# An antibody Fv against methylmalonyl-CoA epimerase

The binder covers a patch of bacterial methylmalonyl-CoA epimerase where a loop runs into a strand, with helical segments alongside. Charged side chains lie among hydrophobic ones across this surface. All structures and outcomes here are model predictions, and none comes from an experiment.

Target sequence: MTKKINHIGVAVKSLEAAIPFYRDVLGMHFEGTEEVAEQKVRVAFLAVGESRIELLEPTDENSPVAKFLEKNGEGTHHIAYEVDDLEAALTRLKEQGVRLIDETPRLGAHDTKIAFLHPKSSGGVLTELCQGH

Starting Fv: VH: QVQLQQSGPRLVRPSQTLSLTCAISGDSITSRGSDWSWIRQSPSRGLEWLGRTRANVGVSNYYAVSVKSRITVNPDTSRNQFTLQLNSVTPEDTALYYCARDLLILGVRVWIYYWGQGTLVTVSS VL: QSALTQPASVSGSPGQSITISCTGTSSDVGYSDFVSWYQQHPDKAPKVLLYDVDLRASGVSSRFSGSKSGNTASLTISGLQAEDQADYHCSSEAKGNLNVFGGGTKLTVL

The two are predicted to dock like this:
């Protein structure tokens, strides 16, 4: 079902403060930043192997990342796994009784398909499945 | 600022089809994280969620069990709007109808965040 | 899919705390933490107060708080004020990515 870890999203209070640890101390390749207005976040991308670290800074107080930070502090927000066929994966997970946030795909970045699983399915870690790139 | 503007007839005869339109401005119907819902409100039943459409990866629709046999929600991406069609109406379908935007942002579902102005539809002979 | 059960009315005096219950089943309120609360003043559309059980929407006072245990969610309003007089609605995700509302509660501030 899953092929690889696509990315790990990490909630941070400030991209400026957080990027140097990953880029300079851990030596990851910094690929830049992007504001994703419809998700109310600014994202920094740091490549490591076939995966990325995505640092998530909220753009305003309405951002779920802002609410996450208020409740939990900085830390791992979600893990995204790549799958070959997201619709088939969701159908199979539903049949197995896995609790889904999304029972059908949503649009992700770069025309990818994504879906979130409920964090109780993984012991508290918000899980994303993605297809395509 | 997302705004939802409703239109459609306010009087519908029994057995006919109720049709309402919700026009979206300030964002796209295909916006990531958005689903688009119809809700109605009556004194006897309060608020009733009727159905939802997601139009950003093909079309996915979800309908309340109570109306599933009579309802269709259609997105129209070229006009940035979505419609409600409720077939075979009776006086029990008389209600104030709302369209609304449902948000899911990074796994956090914010049900019915932005509401249209409401349209009172009377079903009567 | 049955409406969630809320008391038809509650009342309180300015400064008091009140709690409004919202009871469903294991297929809705007990299914997930996607429970929301809405405030509705006369002739207005509902406005979201809380989502995900206890997260406040932007601009909502900390006097509004939420909790959930089993199949029952609760909205608590502390330090009641006259402008809190309104109808309050709960909603929950139901299995199948469906949604269901409660019957509503009229709050009177005496």
């Amino acid at each position: 079902m899953t092929k690889k870890i696509n990315h790990i999203g990490v909630a941070v209070k400030s991209l400026e403060a957080a990027i140097p640890f990953y880029r300079d101390v851990l030596g990851m390749h910094f690929e830049g930043t992007e504001e994703v207005a419809e998700q109310k976040v600014r994202v920094a991308f740091l490549a490591v192997g076939e995966s990325r670290i995505e640092l998530l800074e909220p753009t305003d107080e309405n951002s779920p990342v802002a609410k996450f930070l208020e409740k939990n502090g900085e830390g791992t927000h979600h893990i995204a796994y790549e799958v070959d066929d997201l619709e088939a994966a969701l159908t199979r997970l539903k049949e197995q009784g896995v609790r889904l946030i999304d029972e059908t795909p949503r649009l992700g970045a770069h025309d990818t398909k994504i879906a979130f699983l409920h964090p109780k399915s993984s012991g508290g870690v918000l899980t994303e499945l993605c297809q395509g790139h | 600022q997302v705004q939802l503007q409703q239109s459609g007839p306010r009087l519908v005869r029994p057995s006919q089809t109720l049709s309402l339109t919700c026009a979206i401005s300030g964002d796209s119907i295909t916006s990531r994280g958005s689903d688009w819902s119809w809700i109605r409100q009556s004194p006897s039943r309060g608020l009733e969620w009727l159905g939802r459409t997601r139009a950003n990866v093909g079309v996915s629709n979800y309908y309340a069990v109570s109306v599933k046999s009579r309802i269709t929600v259609n997105p129209d991406t070229s006009r940035n709007q979505f419609t409600l069609q409720l077939n075979s109406v009776t006086p029990e379908d008389t209600a104030l109808y709302y369209c609304a935007r449902d948000l899911l942002i990074l796994g956090v579902r914010v049900w019915i965040y932005y509401w249209g102005q409401g349209t009172l539809v009377t079903v009567s002979s | 899919q049955s409406a969630l059960t809320q008391p038809a009315s509650v009342s309180g005096s300015p400064g008091q705390s009140i709690t409004i219950s919202c009871t469903g089943t294991s297929s809705d309120v007990g299914y997930s933490d996607f429970v929301s609360w809405y405030q509705q003043h006369p002739d207005k559309a509902p406005k979201v107060l809380l989502y995900d059980v206890d997260l406040r929407a932007s601009g909502v006072s900390s006097r509004f708080s939420g909790s959930k245990s089993g199949n029952t969610a609760s909205l608590t309003i502390s330090g009641l004020q006259a402008e809190d007089q309104a109808d309050y609605h709960c909603s929950s995700e139901a299995k199948g990515n469906l949604n269901v509302f409660g019957g509503g509660t009229k709050l009177t501030v005496l």

Binder residues carry H: for the heavy chain or L: for the light chain, and target residues have no prefix. Numbering runs sequentially along each chain and follows no antibody scheme. Each variant is built on the best design so far, the incumbent, and compared with it.

## CDR-H3 near Ile101 and Arg106

The first mutation, H:L104Y, replaces a leucine that rests against Ile101 and Arg106. With it in place, the binder is predicted to outperform the starting design. The tyrosine packs against Asp102, Arg106 and Phe116 and hydrogen-bonds to Asp102, while its backbone bonds to Gln39. A broad ring with a polar tip probably suits this partly charged site better than leucine does. This variant becomes the incumbent.

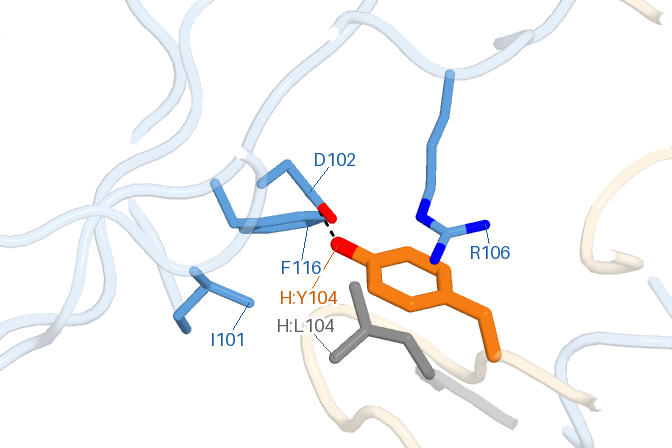
H:L104Y is shown with the old side chain in gray, the new one in orange, and target residues Ile101, Asp102, Arg106 and Phe116 in blue. The close-ups each come from a single predicted structure, whose polar contacts are dashed; a bond that most other predictions lack is treated as absent in the text.

H:V110I enlarges a CDR-H3 valine that has no stable contact with the target. The model annotates the variant as affinity-preserving. Isoleucine finds no lasting partner either, which may explain the tie, although neighboring H:Trp111 now meets Lys40. The incumbent stays.

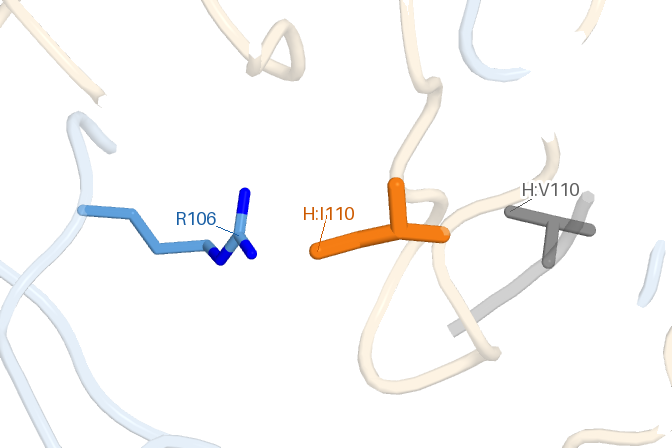
H:V110I is shown with target Arg106.

## The Glu103 to Gly108 stretch and its flanks

The next variant combines H:R54N, H:G107I and L:L55H. In CDR-H2, H:Arg54 hydrogen-bonds to Thr104 and the backbone of Thr104 and Pro105, and lies against Arg106 despite their like charges. H:Gly107 in CDR-H3 grazes Ile101 and Phe116, and L:Leu55 in CDR-L2 covers Pro64 and Lys67. Predicted affinity is far lower than the incumbent's.

H:Asn54 loses the hydrogen bonds, H:Ser60 loses its bond to Thr104, and L:His55 keeps only Lys67. These losses may outweigh the new packing of H:Ile107 against Ile101, Phe116 and Leu126, though removing a glycine could also strain the loop.

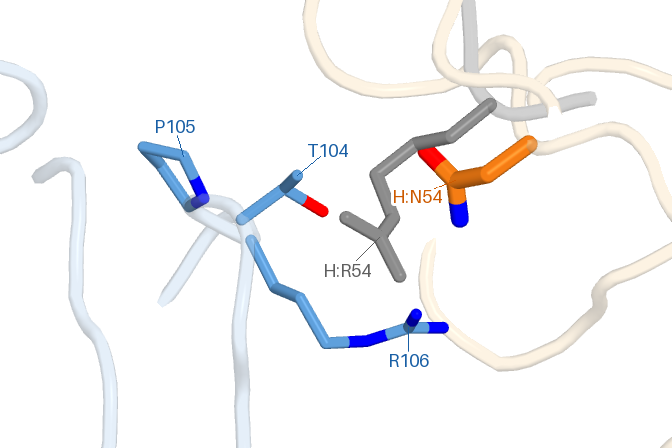
H:R54N is shown with target Thr104, Pro105 and Arg106.

H:R32M comes with L:L55T. H:Arg32 in CDR-H1 forms a salt bridge with Glu38 and lies along Leu107 and Gly108, while L:Leu55 sits on Pro64 and Lys67. In the model, the pair seems to hurt binding. Methionine keeps the strand contacts and reaches Val36 and Gln39, but has no charge to offer Glu38. The shorter threonine lets go of Pro64. Either mutation could be responsible.

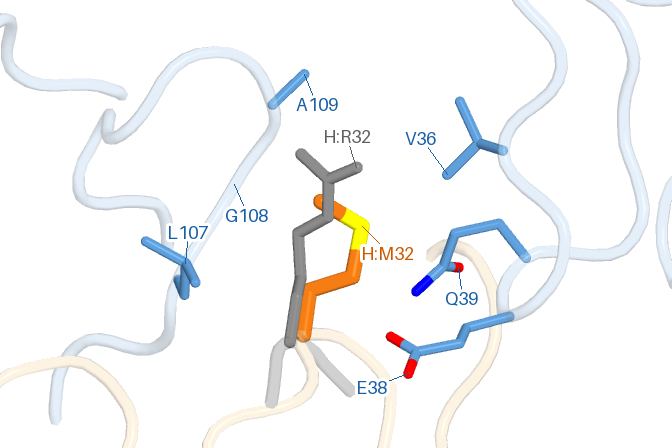
H:R32M is shown with target Val36, Glu38, Gln39, Leu107 and Gly108.

H:R32H changes the same arginine, alongside L:F34Y at a CDR-L1 phenylalanine that touches Ile101. Our model estimates that the pair greatly diminishes binding. Histidine retains only Leu107, and the backbone bond from L:Asp52 to Lys67 disappears. L:Tyr34 still touches Ile101, so histidine's shorter reach is a plausible cause, though the added hydroxyl cannot be ruled out.

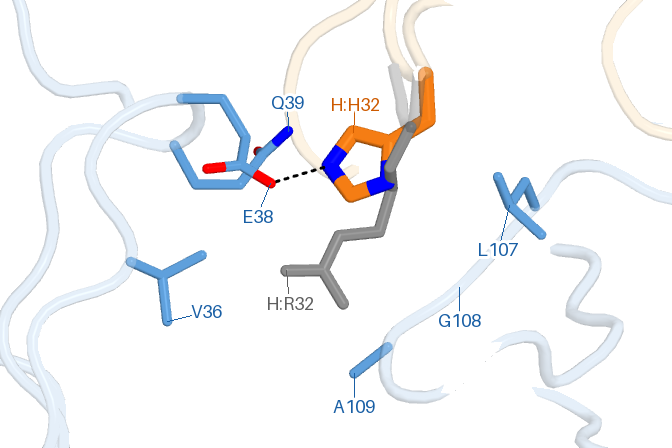
H:R32H is shown with target Glu38, Leu107 and Gly108.

H:S60T and L:N97F alter a CDR-H2 serine bonded to Thr104 and a CDR-L3 asparagine bonded to the backbone of Ile101 and Glu103. The computed call is that binding is flat. Threonine keeps a hydroxyl and the Thr104 bond. Phenylalanine only packs against Glu103, L:Gly96 loses its bond there, and framework H:Tyr62 shifts its hydrogen bond from Thr104 to Glu103. The ring's packing and this rearrangement may offset the lost bonds. Neither mutation is kept.

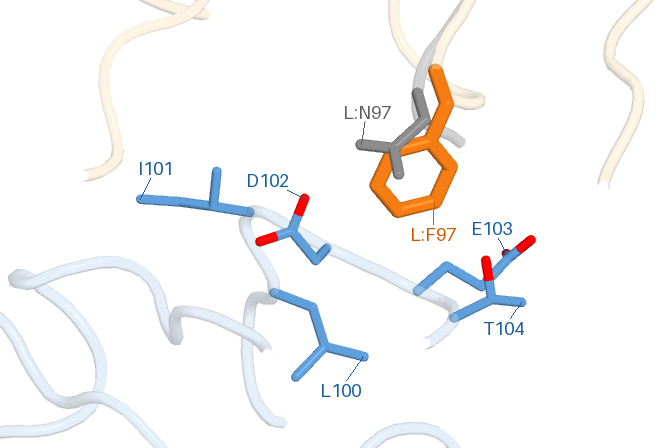
L:N97F is shown with target Leu100 through Thr104.

## The heavy chain between Gln39 and the Arg106 strand

H:G33Y replaces a CDR-H1 glycine that just brushes Gln39, and H:I105Y a CDR-H3 isoleucine lying against Gln39, Lys40 and Pro64. With both in place, the binder is predicted to outperform the incumbent. H:Tyr33 covers Val36 and Gln39, while H:Tyr105 adds Glu38 to the old contacts. Elsewhere, L:Leu55 reaches Asn62 and L:Arg56 pairs with Glu61, although H:Arg32 gives up its salt bridge. One or both rings probably fill spare room beside the helix. Both mutations are carried forward.

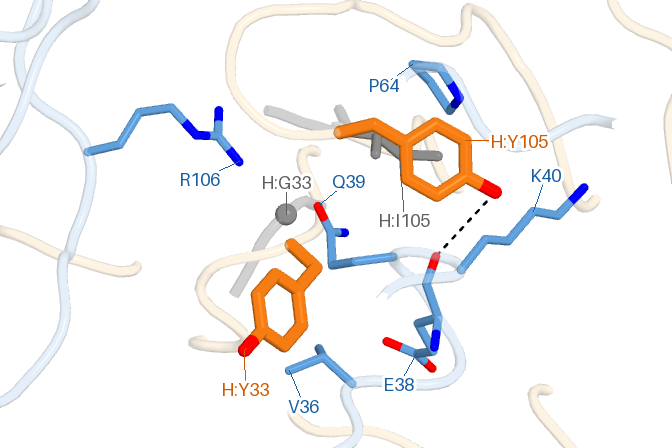
H:I105Y and H:G33Y are shown with target Val36, Glu38, Gln39, Lys40 and Pro64.

H:V57A trims a CDR-H2 valine seated among Pro105, Arg106, Leu107 and Lys113, while H:Y104L reverts the tyrosine that engages Asp102 and Arg106. The model annotates this variant as affinity-lowering. Alanine loses Leu107 and Lys113, and leucine loses Asp102. H:Asp35 no longer pairs with Arg106, though H:Arg54 gains a salt bridge to Asp102. The result fits the earlier preference for tyrosine, but the smaller alanine may contribute too.

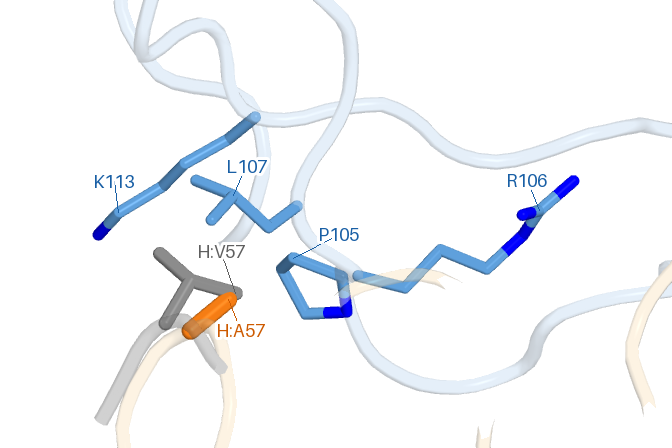
H:V57A is shown with target Pro105, Arg106, Leu107 and Lys113.

H:V57I enlarges that valine, and H:R32T shortens the arginine, which now lies on Leu107 and Gly108 with its backbone bonded to Arg106. Predicted affinity is far lower than the incumbent's. The model cannot place this binder reliably, so there are no contacts to explain the drop.

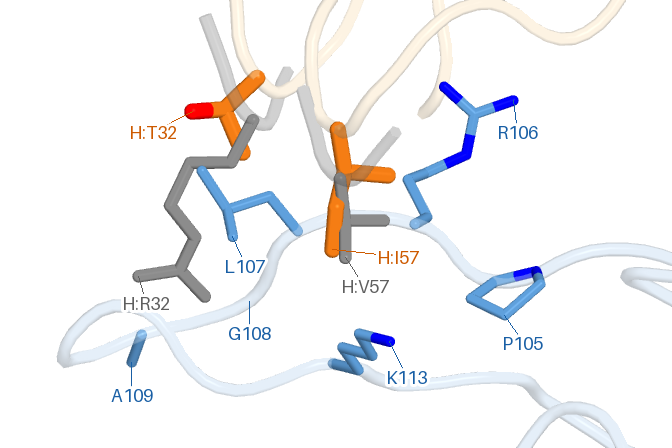
H:V57I and H:R32T are shown with target Pro105 through Ala109 and Lys113.

## The rim and the Ile101 loop

L:A57P changes a CDR-L2 alanine with no persistent target contact. In the model, it seems to hurt binding severely. Proline only skims Asn62, while L:Leu55 loses Asn62 and H:Val57 loses Pro105. These small shifts hardly account for so large an effect. Proline restricts the backbone and removes its amide hydrogen, which may distort the loop.

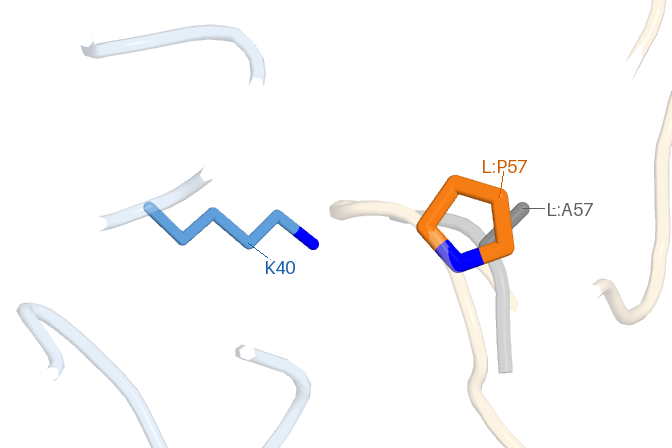
L:A57P is shown with target Lys40.

H:D27L, H:R109G and L:S58N arrive together. H:Asp27 in CDR-H1 sits near the like-charged Glu38. H:Arg109 in CDR-H3 pairs with Asp102 but lies close to Arg106, and L:Ser58 in CDR-L2 scarcely reaches Lys40. Our model estimates that the combination boosts binding.

H:Leu27 and H:Gly109 make only glancing contact with Glu38 and Ile101, respectively, while L:Asn58 hydrogen-bonds to Lys40. Reduced charge repulsion and the new bond plausibly outweigh the lost salt bridge, though their shares cannot be separated. All three mutations enter the incumbent.

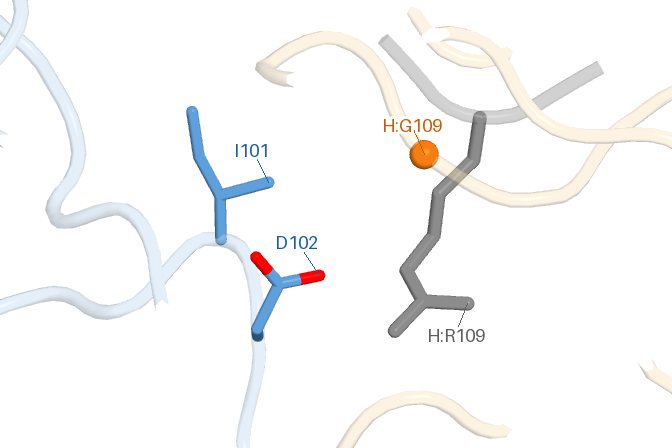
H:R109G is shown with target Ile101 and Asp102.

L:G96T adds a side chain to a CDR-L3 glycine in light contact with Glu103. The computed call is that binding is down. Threonine packs against Glu103 and bonds to the Leu100 backbone, but hydrogen bonds from L:Tyr31 to Arg99 and from H:Tyr62 to the Thr104 backbone are lost. The branched side chain may nudge the binder out of position.

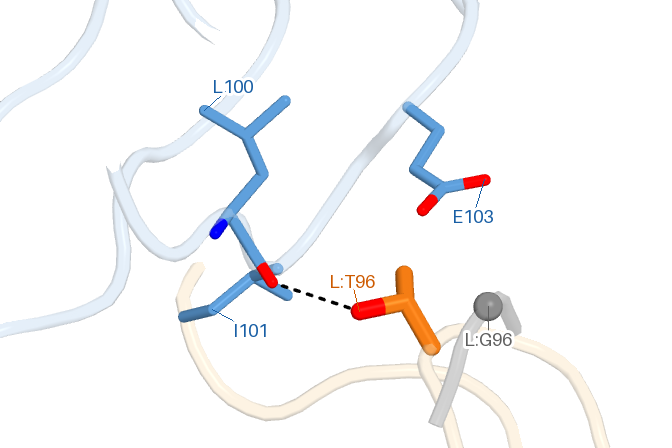
L:G96T is shown with target Leu100, Ile101 and Glu103.

## From the Asn62 loop across to Leu107

H:Y33N, H:V57L and L:Y51N span the interface. H:Tyr33 covers Val36, Glu38 and Gln39, H:Val57 touches Pro105 through Leu107 and Lys113, and framework L:Tyr51 bonds to the Asn62 backbone. With these mutations, the binder is predicted to underperform the incumbent by a wide margin. H:Asn33 keeps only faint contacts, L:Asn51 has no stable partner, and H:Leu57 loses Arg106. H:Ser60 also leaves Thr104. The asparagines are probably too short to replace the rings, and leucine's shape may add to the cost.

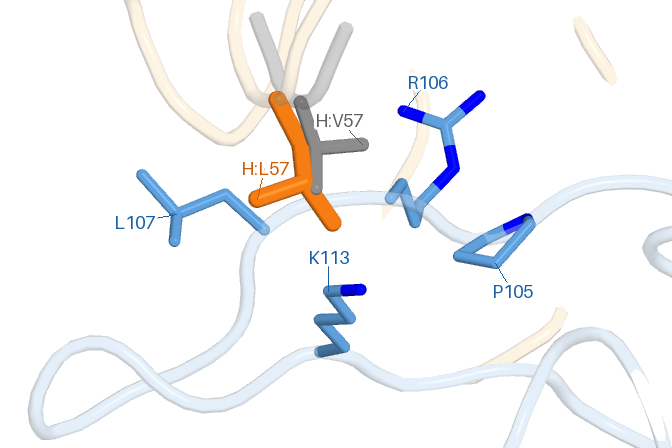
H:V57L is shown with target Pro105, Arg106, Leu107 and Lys113.

L:R56L replaces a CDR-L2 arginine that pairs with Glu61 and bonds through its backbone to Asn62. The model annotates the variant as affinity-preserving. Leucine keeps the backbone bond and packs against Asn62, suggesting that the salt bridge adds little or that packing replaces it. The incumbent retains arginine.

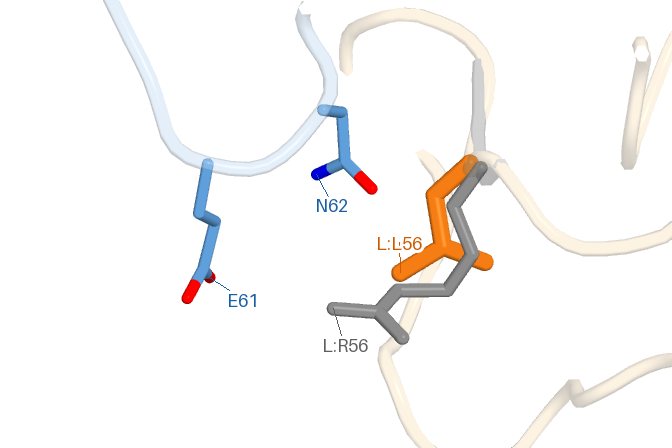
L:R56L is shown with target Glu61 and Asn62.

H:R32L and H:V108D change the arginine lying along Leu107, Gly108 and Ala109 and a CDR-H3 valine resting on Pro64. Predicted affinity is far lower than the incumbent's. No trustworthy complex emerges, so contacts offer no explanation. Placing a carboxylate against proline could be costly, as could losing arginine's reach.

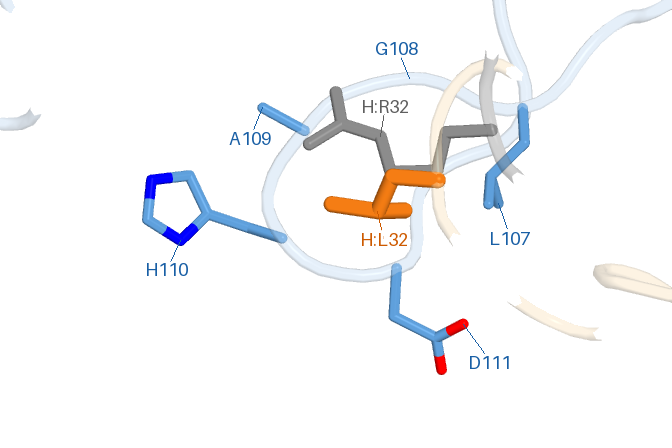
H:R32L is shown with target Leu107 through Asp111.

## The whole interface

The best design carries H:D27L, H:G33Y, H:L104Y, H:I105Y, H:R109G and L:S58N. It is predicted to bind far better than the start, with a confidently modelled interface.

Final Fv: VH: QVQLQQSGPRLVRPSQTLSLTCAISGLSITSRYSDWSWIRQSPSRGLEWLGRTRANVGVSNYYAVSVKSRITVNPDTSRNQFTLQLNSVTPEDTALYYCARDLYYLGVGVWIYYWGQGTLVTVSS VL: QSALTQPASVSGSPGQSITISCTGTSSDVGYSDFVSWYQQHPDKAPKVLLYDVDLRANGVSSRFSGSKSGNTASLTISGLQAEDQADYHCSSEAKGNLNVFGGGTKLTVL

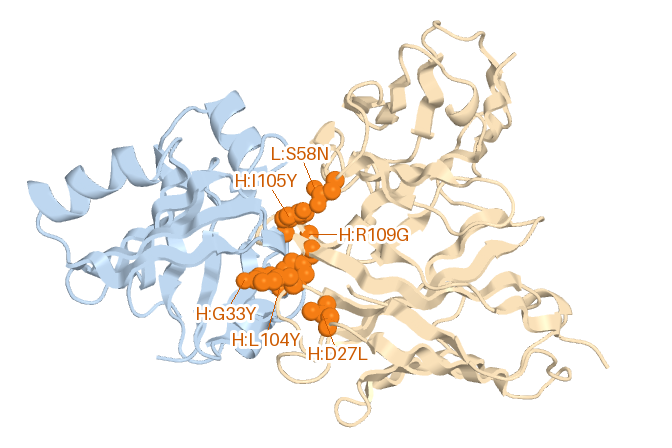
The final complex is shown with the target in pale blue, the binder in pale orange, and side chains that differ from the start as orange spheres.

The predictions favor tyrosine at H:104 beside Arg106, the only gain traced to a single mutation, and tyrosines at H:33 and H:105 together around Gln39. Along Thr104 to Ala109, they favor keeping the long H:Arg32, the hydrogen-bonding H:Arg54 and the compact H:Val57, although that evidence comes from combined mutations. The favored design also pairs acidic H:Asp35 with Arg106, offers Thr104 a hydroxyl from H:60, covers Pro64 with hydrophobic L:Leu55 and H:Val108, and bonds L:Tyr51 to Asn62 and L:Asn58 to Lys40.

The predictions argue against proline at L:57 and threonine at L:96, even though the original residues make little or no contact. More tentatively, they discourage like charges at H:27 near Glu38 and at H:109 near Arg106, and an acidic side chain facing Pro64.